# Fitting a nanobody to a TetR-like domain

A tyrosine sits almost at the very start of the target chain, offering both an aromatic ring to pack against and a hydroxyl for hydrogen bonding. It belongs to a mostly helical site on a TetR-like C-terminal domain-containing protein from Bacillus. The binder is a nanobody of 118 residues, with three variable loops called CDR1, CDR2 and CDR3.

Target sequence: MYIFRFYQHLQEHEEEYQILLKRGRELNIHETVRAFFEESFSMGLEEIAGSKPHPHLVPIDMQQQFVISAYVGTAEWWLRTGRPYSPDFMASSMIHLIEKQ

Starting nanobody: EVQLVESGGRLVRTGGSLRLSCAASGSTDSIVFMGWFRQAPGKEREVVALINLVLHLRWHADFVKGRFTISRDNAKNTVYLQMNSLKPEDTAVYYCAAVLRGSRTLYWGQGTQVTVSS

Every structure and every effect on binding here comes from computation, not experiment. Residues are numbered sequentially along each chain, with no antibody numbering scheme. Each candidate makes one mutation in the parent, the best nanobody so far. The first parent is the starting design, which cannot be placed on the target with confidence.

## The CDR2 and CDR3 loops

L55Y puts an aromatic ring in place of CDR2's Leu55, whose partners are unknown in this parent. Does it favour binding or disfavour it?

Prediction: Disfavours it. The nanobody still has no reliable placement, so there are no contacts to explain the decline.

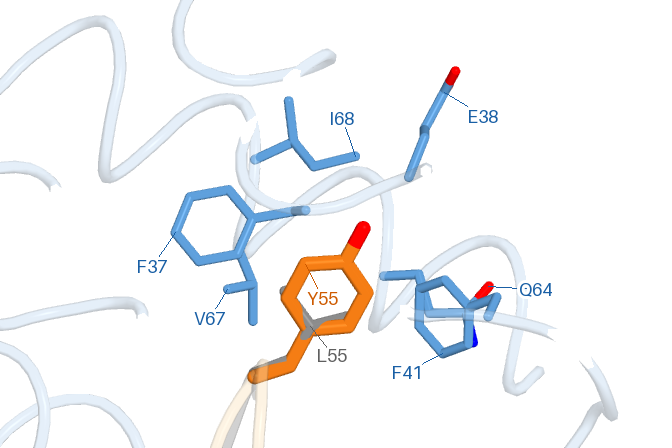
L55Y is shown with the old side chain in gray, the new one in orange and target residues, including Phe37, Phe41 and Gln64, in blue. Only one of the repeated predictions is pictured each time, with dashes for its possible hydrogen bonds; a bond that most other predictions lack is treated as absent in the text.

S103R gives CDR3 a long, positive side chain where Ser103 has no established contacts. Does it weaken the interaction between binder and target?

Prediction: No, the interaction is essentially unaffected. Arg103 only grazes target Ser42 and Met43, probably too lightly to matter. The parent keeps its serine.

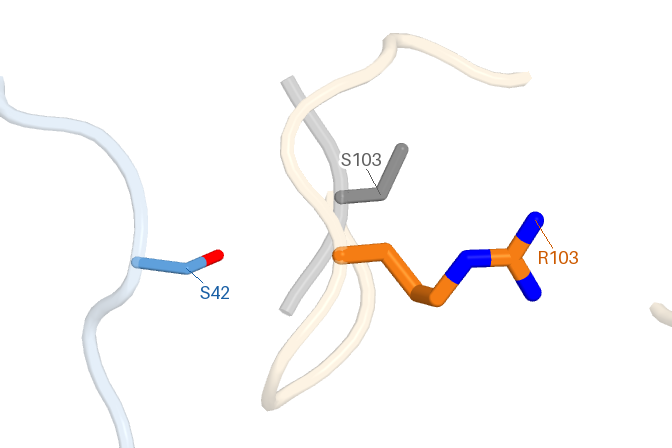
S103R is shown beside target Ser42.

Next door, R104Y trades the charge of Arg104, also without known partners, for a ring. Does it reduce how well the binder holds on?

Prediction: Yes, the hold is reduced. The docking remains uncertain, which leaves the cause open.

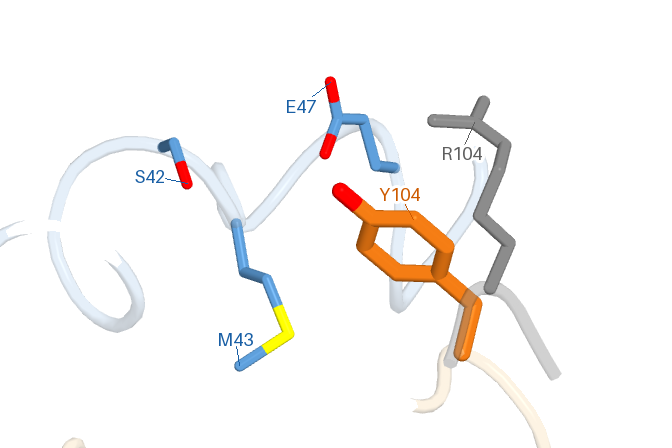
R104Y is shown with target Ser42, Met43 and Glu47.

R104W replaces the same arginine with the larger ring system of tryptophan. Does it improve binding, or is it a liability?

Prediction: It's a liability. Again no dependable arrangement emerges. Both aromatics fare worse than arginine, hinting that its charge or flexibility is useful, and Arg104 stays.

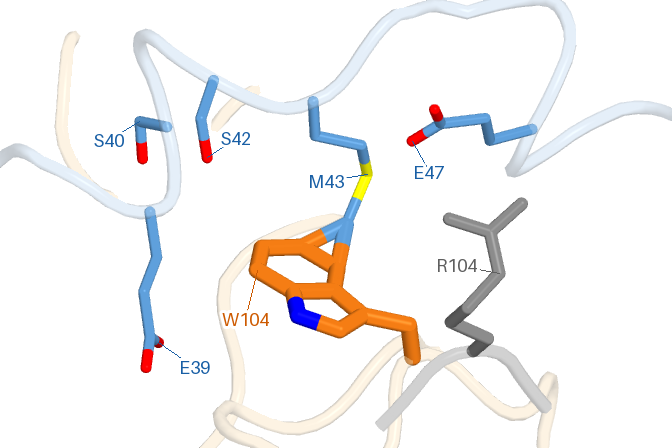
R104W is shown with target Glu39, Ser40, Ser42, Met43 and Glu47.

## Along CDR1

S30T adds a methyl group to Ser30, whose contacts are likewise undefined. Does this favour binding or disfavour it?

Prediction: Neither, it seems. Thr30 hydrogen bonds to target Tyr2 through its backbone, something serine could equally do, so the methyl may add little. The mutation is not kept.

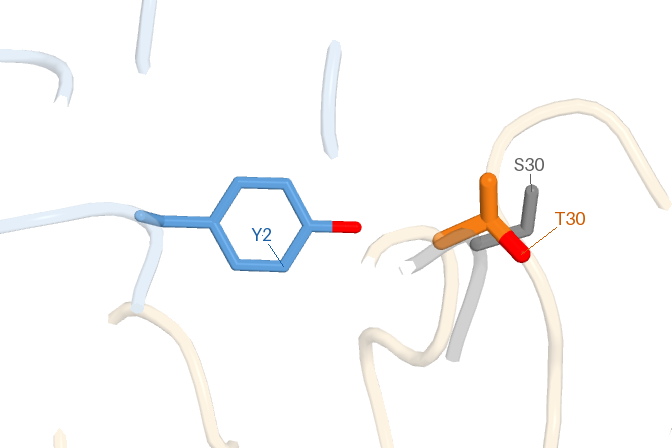
S30T is shown beside target Tyr2.

F33E swaps the hydrophobic ring of Phe33, which has no assignable partner, for a carboxylate. Does it weaken the interaction?

Prediction: No, the interaction tightens. Glu33 rests against target Leu45 and hydrogen bonds to its backbone. A carboxylate can accept a hydrogen bond from a backbone amide, which may help settle the nanobody in a way phenylalanine cannot. This candidate becomes the parent.

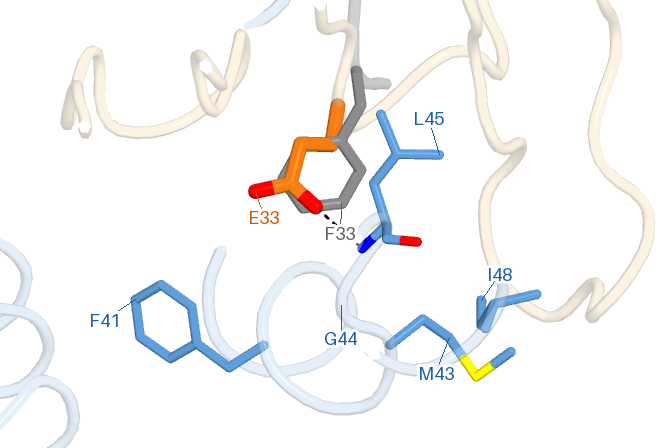
F33E is shown with target Phe41, Met43, Gly44, Leu45 and Ile48.

In the new parent, the backbone of Ile31 hydrogen bonds to target Tyr2. Does I31M, with its longer, unbranched side chain, loosen the binder's hold?

Prediction: No, the hold is unaffected. Met31 makes no lasting contact with the target, suggesting that this bond is dispensable in this parent. Ile31 remains.

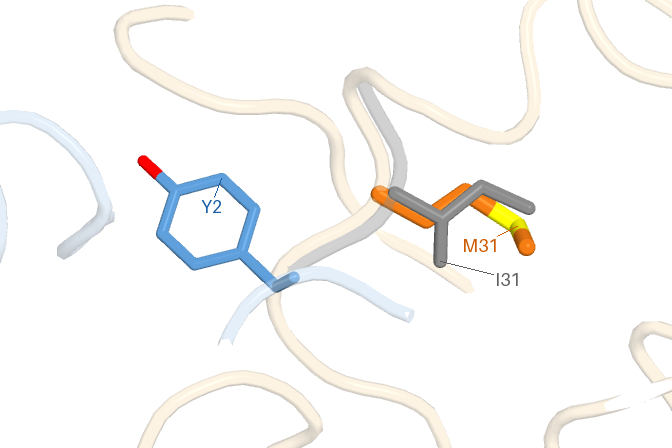
I31M is shown beside target Tyr2.

## The end of CDR2 and the middle of CDR3

CDR2's Arg58 hydrogen bonds to the backbone of target Glu99. Does shortening it with R58T improve binding, or is it a liability?

Prediction: Neither; it's neutral. Thr58 finds no steady partner, so the arginine's backbone contact appears to be worth little. The parent is unchanged.

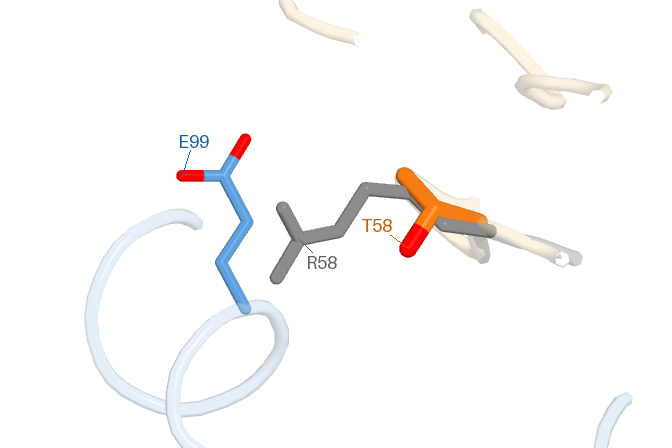
R58T is shown beside target Glu99.

In CDR3, Ser103 now brushes target Met43 and Ile48. Does a negative charge here, S103E, favour binding or disfavour it?

Prediction: Neither, it seems. Glu103 has no persistent contact. Binder Asp29 also loses its backbone bond to target Tyr2, and binder Arg101 its packing against target Glu39, at no evident cost. With neither charge making a difference, position 103 looks peripheral, and serine stays.

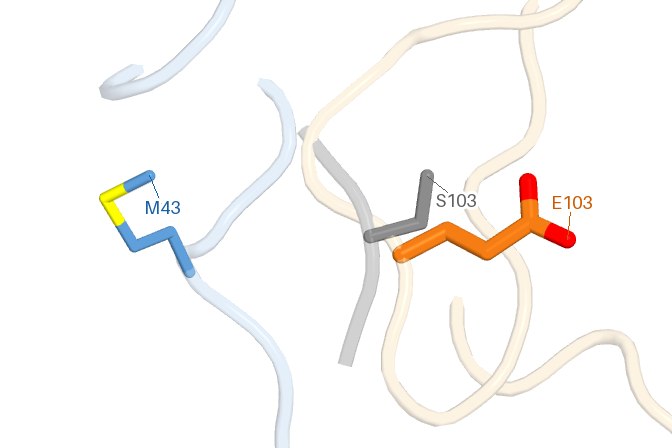
S103E is shown beside target Met43.

Neighbouring Gly102 has no regular contact with the target, and G102L gives it a hydrophobic side chain. Does that weaken the interaction?

Prediction: No, the interaction is essentially unaffected. Leu102 finds no partner either, and the backbone bond from binder Asp29 to target Tyr2 again disappears. Hydrophobic bulk presumably earns nothing unless it is buried, and the parent keeps glycine.

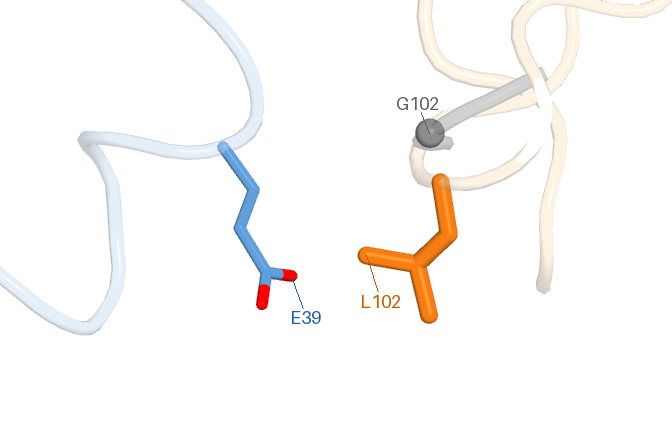
G102L is shown with target Glu39.

## CDR2 and the target's phenylalanines

Binder Leu55 now lies against target Phe37, Phe41, Gln64, Val67 and Ile68, a largely hydrophobic patch. Does trimming it to a methyl group with L55A reduce the binder's hold?

Prediction: No, the hold becomes firmer. Ala55 still touches both phenylalanines, and its backbone hydrogen bonds to target Tyr71. Binder Asn52 gains a hydrogen bond to target Ser40 and packing against target Phe41, while binder Val54 reaches target Phe36.

In exchange, binder His56, Trp59 and Leu106 lose contacts with target Glu99, His56 and Ala49, respectively. A small residue probably lets CDR2 sit closer, which would also fit the poorer showing of bulky tyrosine here. L55A joins F33E in the parent.

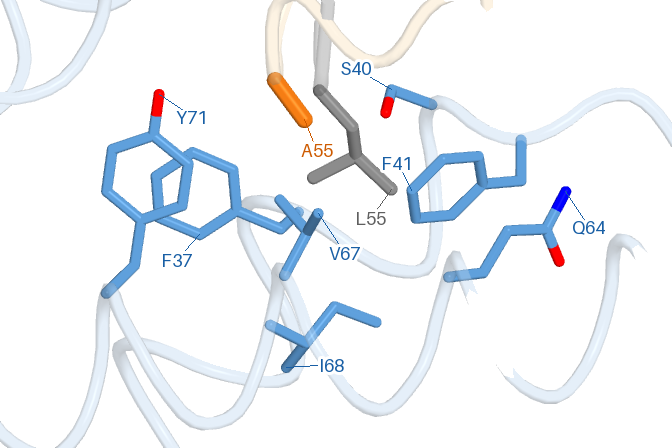
L55A is shown with target residues including Phe37, Phe41, Val67 and Tyr71.

Binder Asn52 now hydrogen bonds to both the backbone and side chain of target Ser40, and leans on target Phe41. Does an aromatic ring here, N52Y, improve binding, or is it a liability?

Prediction: It's a major liability. Tyr52 gives up those contacts and meets target Ile60 instead. Binder Ile31, Val54 and Ala55 lose contacts with target Tyr2, Phe36 and Phe37, respectively. Links gained from binder His56 to target Glu99 and from binder Trp59 to target His54 do not compensate. The ring seems too large for a spot suited to a compact amide, and Asn52 stays.

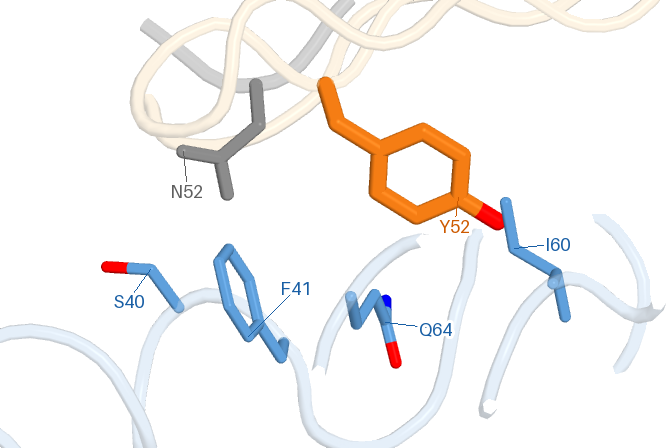
N52Y is shown with target Ser40, Phe41, Ile60 and Gln64.

## The target surface from Phe36 to Ile48

Binder Gly35, at the end of CDR1, makes no consistent target contact. Does adding a large side chain with G35Y favour binding or disfavour it?

Prediction: Favours it. Tyr35 packs against target Ile48, plausibly spanning a gap that glycine leaves open. Binder Val32 picks up target Tyr2, although binder Leu50 leaves target Leu45. At target Glu99, binder His56 regains its hydrogen bond and binder Arg58 exchanges its backbone contact for a salt bridge. Any of these gains may contribute, and G35Y is carried forward.

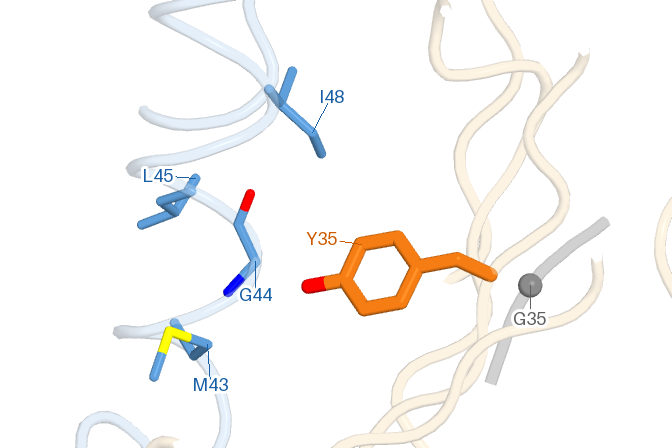
G35Y is shown with target Met43, Gly44, Leu45 and Ile48.

CDR2's Val54 nestles among target Tyr2, Phe36, Phe37 and Ser40. Does V54Q, a longer and polar replacement, weaken the interaction?

Prediction: Yes, it weakens the interaction greatly. The nanobody can no longer be positioned reliably. This aromatic pocket likely suits a small hydrophobic group, whereas glutamine needs more room and partners for its amide. Val54 is retained.

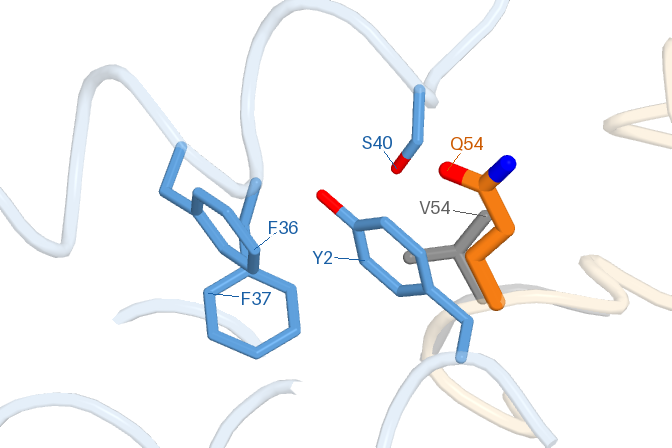
V54Q is shown with target Tyr2, Phe36, Phe37 and Ser40.

In the current parent, binder Glu33 only skims target Ser40 and Phe41. Does making it hydrophobic with E33I reduce the binder's hold?

Prediction: Yes, the hold is sharply reduced. The nanobody shifts, bringing its Ile33 and Val32 against target Met43, its Tyr35 against target Glu47 and its His56 against target Glu99. Binder Val32, Asn52 and Ala55 lose their respective contacts with target Tyr2, Phe41 and Tyr71.

Glutamate's light contacts do not explain so large an effect. Since it outperforms both phenylalanine and isoleucine, a hydrophobic residue here may encourage a poorer placement. Glu33 stays.

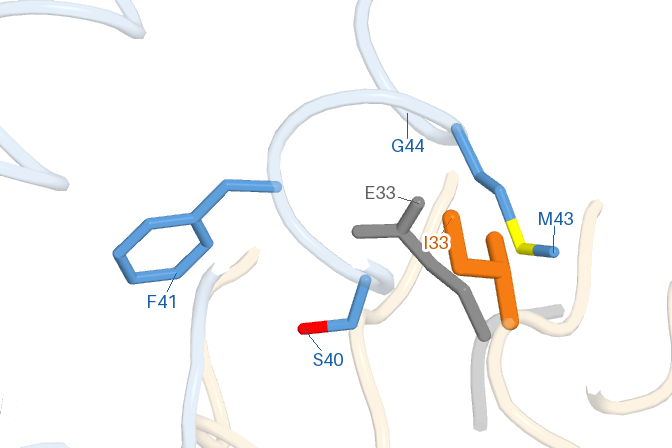
E33I is shown with target Ser40, Phe41, Met43 and Gly44.

Binder Val32 sits against target Tyr2 and Ser40, and V32I enlarges it by one carbon. Does that improve binding, or is it a liability?

Prediction: It's a liability. Ile32 keeps both partners, but the salt bridge from binder Arg58 to target Glu99 is lost. The extra bulk may nudge the nanobody, though the local contacts show no clear cause. The parent keeps valine.

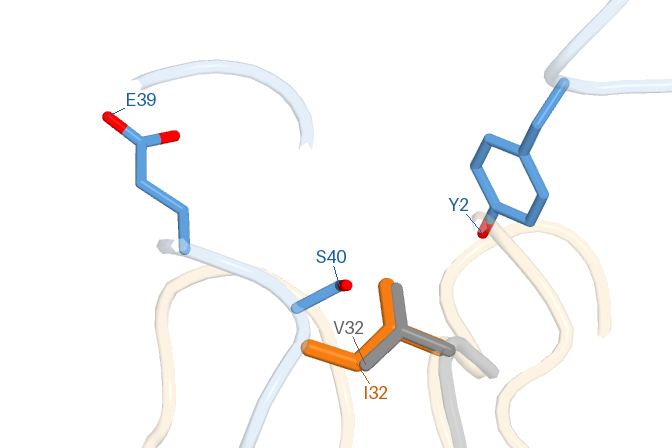
V32I is shown with target Tyr2, Glu39 and Ser40.

## The whole interface

The best design is F33E/G35Y/L55A. It is predicted to bind far better than the starting nanobody, with moderate confidence in the modelled interface.

Final nanobody: EVQLVESGGRLVRTGGSLRLSCAASGSTDSIVEMYWFRQAPGKEREVVALINLVAHLRWHADFVKGRFTISRDNAKNTVYLQMNSLKPEDTAVYYCAAVLRGSRTLYWGQGTQVTVSS

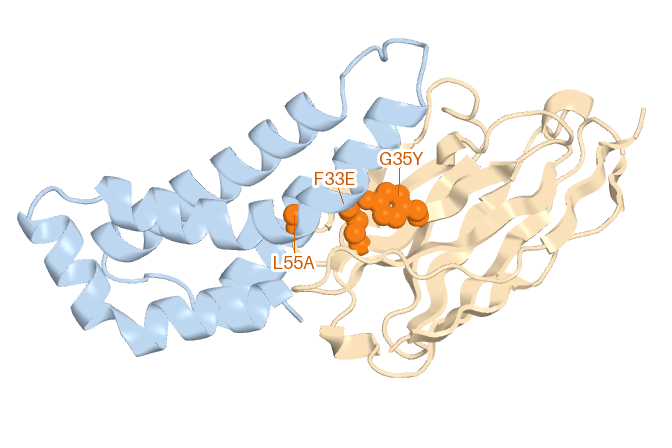
The final complex is shown with the target in pale blue, the binder in pale orange and the side chains of F33E/G35Y/L55A as orange spheres.

The predictions favour a compact CDR2 fitted to the target's aromatic residues. That means a small hydrophobic valine at binder position 54 among target Tyr2, Phe36 and Phe37, and an alanine at 55 whose backbone can reach target Tyr71. At binder position 52, a short, polar asparagine hydrogen bonds to target Ser40. Binder His56 and Arg58 add polar contacts with target Glu99, though the evidence for their importance is mixed.

In CDR1, the predictions favour valine at 32 against target Tyr2, glutamate at 33 despite its slight contact, and a tyrosine at 35 that reaches target Ile48. The mutations tried at binder positions 30, 31, 102 and 103 make little computed difference. The changes to avoid, on this modelled evidence, are bulky rings at 52 and 55, a longer polar residue at 54, extra bulk at 32, hydrophobic side chains at 33 and aromatic replacements for Arg104.